Our target was the DUF951 domain-containing protein from Tissierellia: MKILKYFEGEIVTLKKPHACGENRWKILKKGVDVKLQCEECGKIVSLERIEFERRIRRILLDTGKWIAIVNRE

We started from this antibody Fv, numbered sequentially along each chain: VH: EVQLLESGGGLVQPGGSLRLSCAASGFAFSFSTMNWVRQAPGKGLEWVSSISGSGSLTYYADSLKGRFTISRDNSKNTLYLQMNSLRAEDTAVYYCARELRLSLYIWGQGTLVTVSS VL: QSVLTQPPSASGTPGQRVTISCTGTSSNSFRDGVFSWYQQLPGTAPKLLIYGNNIRPSGVPNRFSGSKSGTSASLAISGLRSEDFADYYCGTFDVSTPSTVFGGGTRLEIK

Co-folded model of the target and the binder:
């Protein structure tokens, strides 16, 4: 089982974008549920952690580079 | 090297307006949440405002009562704070700060705003 | 409004250890919250010392450490030095605003 590395305040993409068309999500809380805020419209959604980890695709590094979440060390 | 440089502070009369700028370099500005924090002389830190990387989400401290507007120009890597209807209690050093991991990771040196008749 | 309480002052002697507390209200946002600590030397801008409750950014000496228990956080400074004379602020991210909330600050005196 691969442990995915992500932290509160980081920006990620999911398998499908939000209904508003945006796919940048800010992680506001990392617990049993993960709270995500859409970076365009501000809507906050909660996903169970296992469901979030099934949907996450890419993460934005401090350098401004996007990488696949599975490649994050 | 990550740098933030505030400018635009000065002496202004009550009721006046002033626009602060924060020039950013060394990081992906357009993807970063940016914040303004102020500190009145001899007092603690007070969060003022924040803006999302795209600029579409803005937030303000309740104490501002709609007098301030945060904005950004991502083509110039610059953050702004428009301050209107200034009062004596707005006298403070104003800092811009880059948010990372829900913390204010990098701070500028600050710019002083003095509101006095 | 400040919902994070810090003592207004603390003191210690060179070489000793001091702890500065930061207590939030008993709301769930602080119980689950992530605390940060900022140092402000006289006449300078704040600098991040601790984020994620206990993580030091690059360049912060390991004699600074953070911890959290419930809605309370602590900054510990061991091996006190005269250059540690500063104001220290705790902060936490409040999801409801959403923004950083600061404590009132603690003035640390050396001797």
């Amino acid at each position: 089982m691969k442990i995915l590395k992500y932290f509160e305040g980081e920006i990620v993409t999911l398998k499908k974008p939000h209904a508003c068309g945006e796919n940048r999500w800010k992680i506001l809380k990392k617990g049993v549920d993960v709270k995500l805020q859409c970076e365009e419209c501000g809507k906050i959604v909660s996903l169970e952690r296992i469901e979030f980890e099934r949907r996450i695709r890419r993460i934005l590094l401090d350098t401004g580079k996007w990488i696949a979440i599975v490649n994050r060390e | 090297e990550v740098q933030l440089l505030e400018s635009g502070g000065g002496l202004v009369q009550p009721g006046g307006s002033l626009r602060l700028s924060c020039a950013a370099s060394g990081f992906a500005f357009s993807f970063s949440t940016m914040n303004w924090v102020r500190q009145a002389p001899g007092k603690g830190l007070e969060w003022v405002s924040s803006i999302s990387g795209s600029g579409s989400l803005t937030y303000y401290a309740d104490s501002l009562k709609g007098r301030f507007t945060i904005s950004r120009d991502n083509s110039k890597n610059t953050l702004y704070l428009q301050m209107n209807s200034l009062r004596a209690e707005d006298t403070a050093v104003y800092y811009c700060a880059r948010e990372l991991r829900l913390s204010l990771y990098i701070w500028g040196q600050g710019t002083l705003v003095t509101v006095s008749s | 409004q400040s919902v994070l309480t810090q003592p207004p002052s603390a003191s210690g002697t060179p070489g000793q250890r001091v702890t500065i507390s930061c207590t939030g209200t008993s709301s769930n946002s602080f119980r689950d919250g992530v605390f940060s600590w900022y140092q402000q030397l006289p006449g300078t801008a704040p600098k991040l010392l601790i984020y994620g409750n206990n993580i030091r950014p690059s360049g912060v000496p390991n004699r600074f450490s953070g911890s959290k228990s419930g809605t309370s956080a602590s900054l510990a400074i061991s091996g006190l030095r005269s250059e540690d004379f500063a104001d220290y602020y705790c902060g936490t991210f409040d999801v409801s605003t959403p923004s950083t909330v600061f404590g009132g600050g603690t003035r640390l005196e050396i001797k």

Every structure and binding outcome you will meet here was predicted, not measured.

We began with heavy-chain S54R, in CDR-H2, and computed binding went up. The serine had only grazed target R24 and E39. Arginine formed a salt bridge with target E22 and lay against R24, so the new ion pair apparently outweighed the cost of bringing two positive charges together. This variant became the running best.

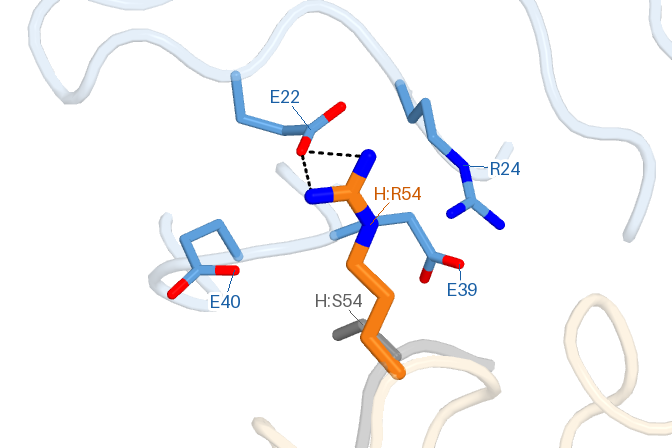
Heavy-chain S54R is shown with the old side chain in gray, the new one in orange, and target E22, R24, E39 and E40 in blue. The close-ups each come from a single predicted structure, whose polar contacts are dashed; the text follows the consensus of the predictions, so the two can differ.

Next came heavy-chain L102R in CDR-H3 with light-chain D32W in CDR-L1, a pair that ranked far lower. The leucine had rested on target E8, G9 and L28, and the aspartate had formed a salt bridge with target K29. Losing either could have been costly, but the variant could not be placed reliably on the target, and we cannot divide the blame. Neither substitution was kept.

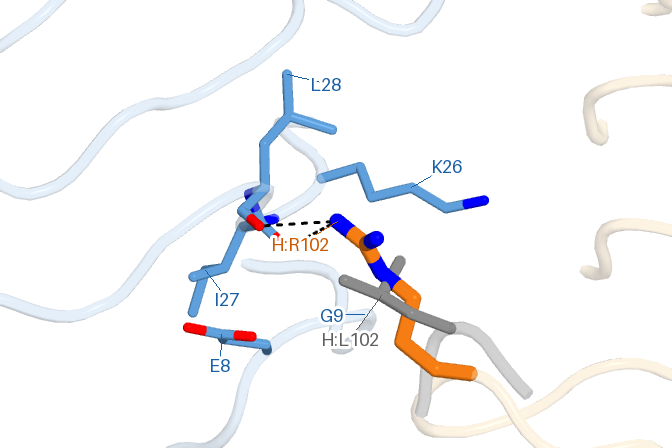
Heavy-chain L102R is shown with target E8, G9, K26, I27 and L28.

Back in CDR-H2, heavy-chain S56K was predicted to stabilize the complex. Serine had hydrogen-bonded to the backbone of target E39 and E40, whereas lysine lay along E40 and formed a salt bridge with it. A long, positive side chain probably suited this acidic loop better. The lysine joined the running best.

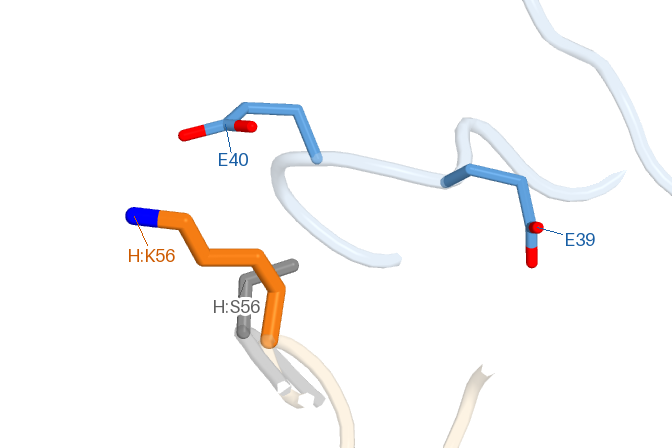
Heavy-chain S56K appears beside target E39 and E40.

Heavy-chain L100I in CDR-H3 arrived together with light-chain I55E in CDR-L2, and the variant ranked higher. Isoleucine sat against target D62, just as leucine had. The light-chain glutamate brushed target F7, where its predecessor had made no consistent contact. Meanwhile, heavy-chain R101 lost its packing and salt bridge with target E10, but also escaped the like charge of target R72. These mixed changes offered no clear explanation for the gain. Both substitutions were carried forward.

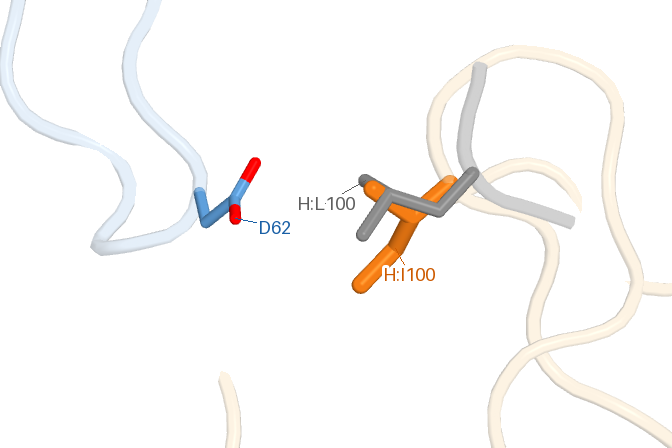
Heavy-chain L100I is drawn with target D62.

Then we had four substitutions at once: heavy-chain A28P, G53A and L102F, with light-chain V95I. Together they were expected to enhance affinity. In CDR-H1, proline settled against target T63 and G64, which alanine had only skimmed. In CDR-H3, phenylalanine kept leucine's contacts with target E8 and G9 and also reached K26 and L28.

Heavy-chain A53 in CDR-H2 stayed at the fringe, and light-chain I95 in CDR-L3 met target L28 as valine had. Elsewhere, heavy-chain R101 regained its packing against target E10, while light-chain V34 eased away from target E8. Broader packing may have helped, but no single substitution could take the credit. All four entered the running best.

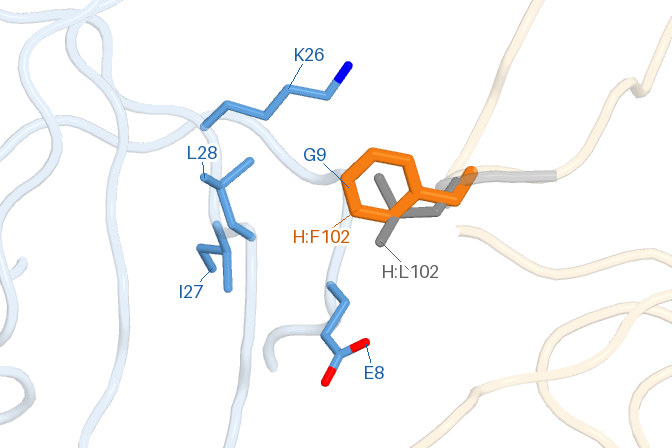
Heavy-chain L102F is shown among target E8, G9, K26, I27 and L28.

What about heavy-chain K56R, in CDR-H2? It was predicted to be neutral. Arginine reproduced both the packing and the salt bridge with target E40, which suggested that either long, positive side chain would serve. The running best kept its lysine.

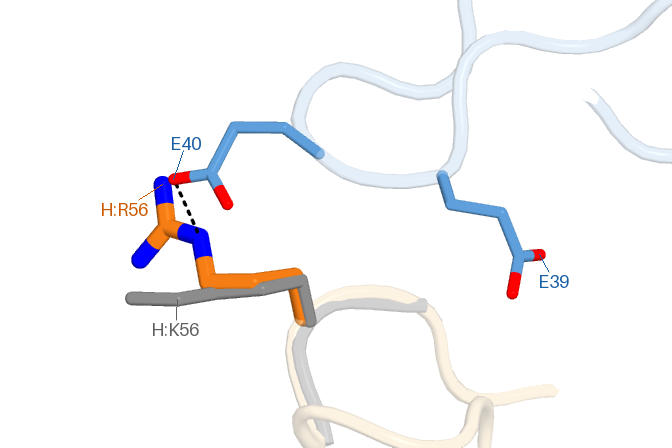
Heavy-chain K56R appears with target E39 and E40.

With heavy-chain P28G, in CDR-H1, computed binding stayed about level. Glycine gave up proline's contacts with target T63 and G64, and heavy-chain F31 picked up T63 while leaving target L60. Perhaps that shift compensated, or perhaps the proline contacts had contributed little. Proline remained in place.

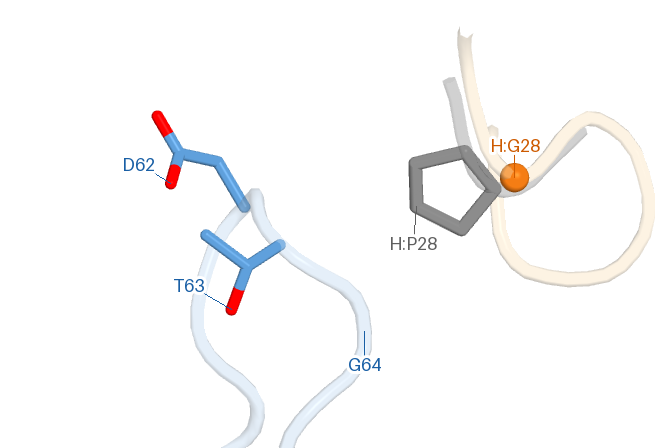
Heavy-chain P28G is drawn near target D62, T63 and G64.

In the same loop, heavy-chain P28K and F31I together ranked about even with the running best. Lysine made only glancing contact with target T63 and G64, while isoleucine covered target L60 and G64 as phenylalanine had. Neither ring seemed essential here, and the running best was unchanged.

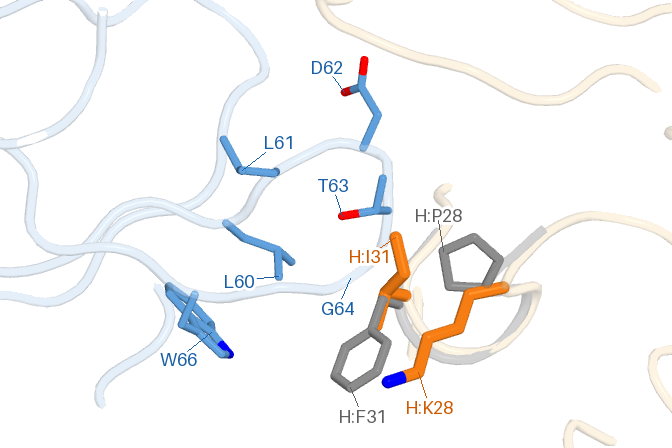
Heavy-chain P28K and F31I are shown with target L60 through G64 and W66.

Heavy-chain F31L, on its own, was expected to leave affinity much as it was. Leucine also lay against target L60 and G64, so this CDR-H1 position appeared to accept aliphatic and aromatic side chains alike. Phenylalanine was retained.

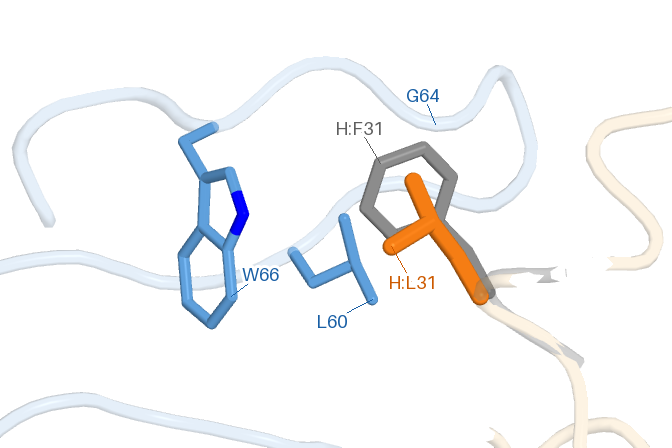
Heavy-chain F31L appears beside target L60, G64 and W66.

That brought us to heavy-chain R98Y, at the base of CDR-H3, which was predicted to destabilize the complex. Arginine had hydrogen-bonded to the backbone of target D62, but tyrosine found no lasting partner on the target. Heavy-chain P28 also lost touch with target T63. A new hydrogen bond from the heavy-chain F31 backbone to target R24 apparently did not make up for the looser hold on the D62 loop. The arginine stayed.

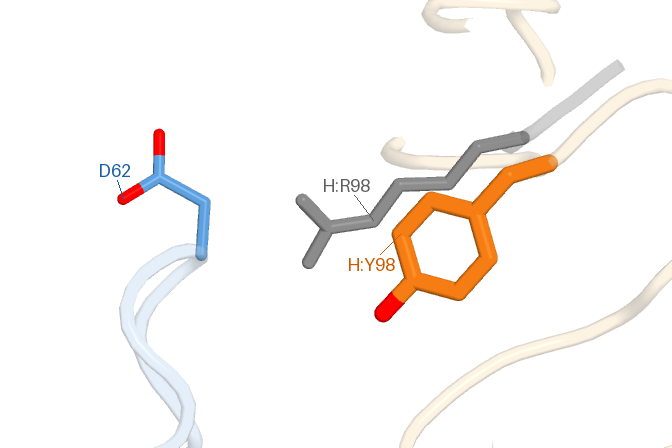
Heavy-chain R98Y is shown with target D62.

Over in CDR-L1, light-chain V34D made little difference to computed binding. Valine had scarcely reached target E8, and aspartate put a negative charge near that glutamate. You might have expected a penalty, but water may have screened the repulsion at such a marginal contact. Valine was kept.

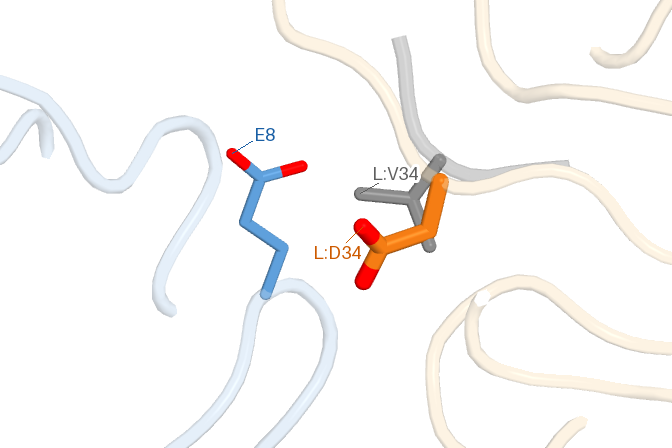
Light-chain V34D is drawn next to target E8.

Another variant combined heavy-chain T33F, L57W and I100V with light-chain F93L, and it was predicted to be strongly deleterious. In the running best, heavy-chain T33 in CDR-H1 had hydrogen-bonded to target K26, and heavy-chain L57 in CDR-H2 had fitted against target Q37, E39 and G42. Heavy-chain I100 in CDR-H3 had contacted target D62, while light-chain F93 in CDR-L3 had just grazed target L28.

The variant gave no trustworthy binding geometry, so its contacts could not be read. Phenylalanine could not have replaced threonine's hydroxyl, and two new aromatic side chains may have crowded the interface, although none of the four changes was isolated. All were dropped.

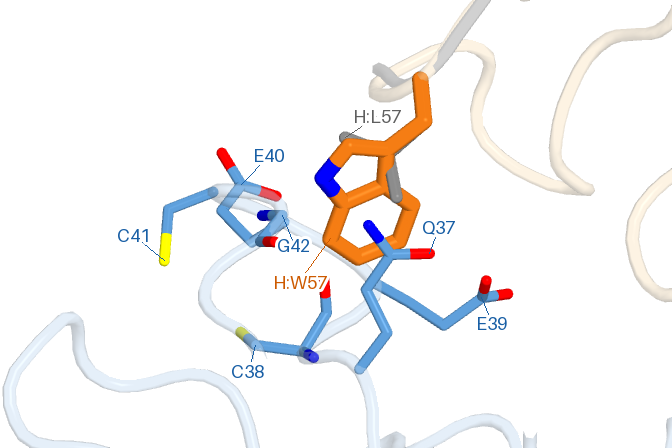
Heavy-chain L57W is shown with target Q37 through G42, with the variant laid onto the earlier design's pose.

Heavy-chain F102L, a return to the starting residue in CDR-H3, ranked about the same as the running best. Leucine held on to target E8 and G9 but no longer reached K26 or L28. Heavy-chain T33 lost its hydrogen bond to target K26, while light-chain V34 closed in on target E8. So the phenylalanine seemed unnecessary for the earlier four-substitution gain, and the threonine hydrogen bond looked dispensable in this setting. The running best still carried phenylalanine.

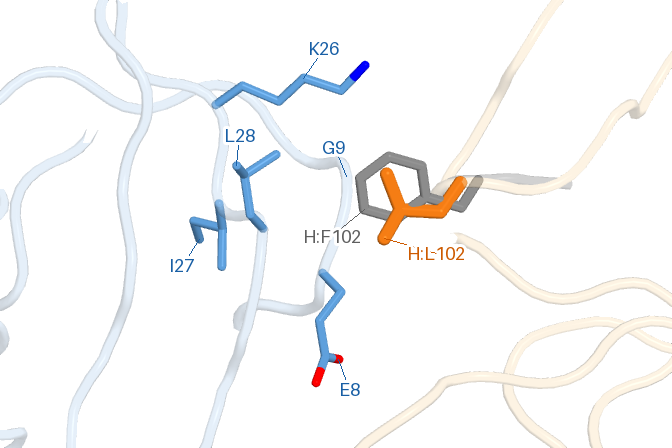
Heavy-chain F102L appears among target E8, G9, K26, I27 and L28.

When heavy-chain K56H in CDR-H2 was paired with heavy-chain E99Y in CDR-H3, computed binding went down sharply. The lysine had formed a salt bridge with target E40, and the glutamate another with target K26. Histidine is mostly uncharged at neutral pH and tyrosine is bulky and uncharged, so both ion pairs were probably lost. The variant's placement was too uncertain to confirm that, and neither substitution was adopted.

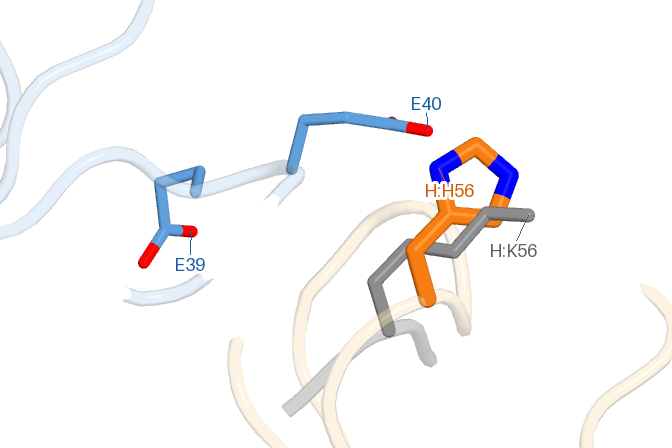
Heavy-chain K56H is drawn with target E39 and E40.

Heavy-chain R101Q, in CDR-H3, was expected to reduce affinity. Glutamine touched target F7 and E10 just as arginine had, so the contacts did not explain the drop. One possibility was that the positive charge had been attracted to E10 even without a direct salt bridge. Arginine was retained.

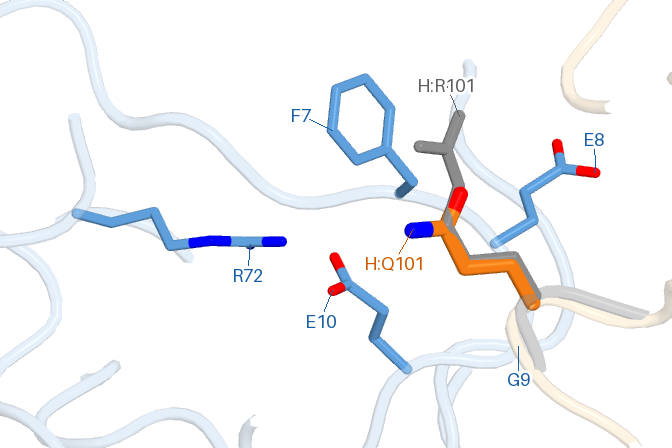
Heavy-chain R101Q is shown with target F7, E8, G9, E10 and R72.

The best design overall therefore carried heavy-chain A28P, G53A, S54R, S56K, L100I and L102F, with light-chain I55E and V95I. It ranked far higher than the start, with a confidently predicted interface, and this was its sequence: VH: EVQLLESGGGLVQPGGSLRLSCAASGFPFSFSTMNWVRQAPGKGLEWVSSISARGKLTYYADSLKGRFTISRDNSKNTLYLQMNSLRAEDTAVYYCAREIRFSLYIWGQGTLVTVSS VL: QSVLTQPPSASGTPGQRVTISCTGTSSNSFRDGVFSWYQQLPGTAPKLLIYGNNERPSGVPNRFSGSKSGTSASLAISGLRSEDFADYYCGTFDISTPSTVFGGGTRLEIK

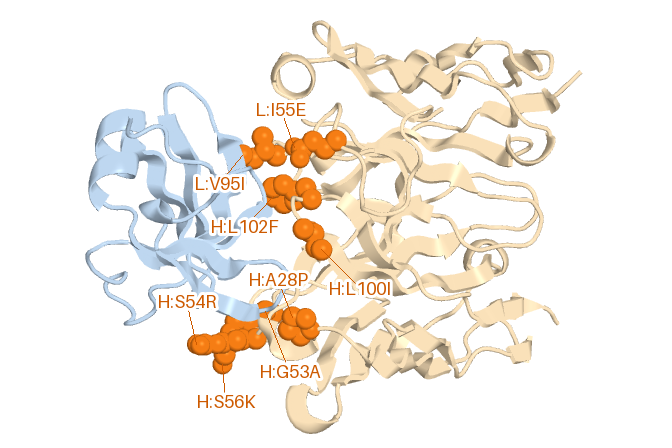
The whole final complex is shown with the target in pale blue, the binder in pale orange, and the side chains that differ from the start as orange spheres.

So what did this target want from a binder? Most clearly, the predictions favored long, positive side chains in CDR-H2: arginine at heavy-chain 54 for target E22, and lysine or arginine at heavy-chain 56 for target E40. They also favored keeping heavy-chain R98 at the backbone of target D62, and heavy-chain R101 beside target F7 and E10. Acidic heavy-chain E99 and light-chain D32, paired with target K26 and K29, looked worth preserving too, although each was replaced only alongside another substitution.

Around those charges, the predicted packing was more forgiving. Heavy-chain 31 accepted phenylalanine, leucine or isoleucine, heavy-chain 102 accepted phenylalanine or leucine, and heavy-chain 28 showed little preference. What the predictions argued against was giving up the CDR-H3 arginines, or combining substitutions that put bulky aromatic side chains where salt bridges and hydrogen bonds had been.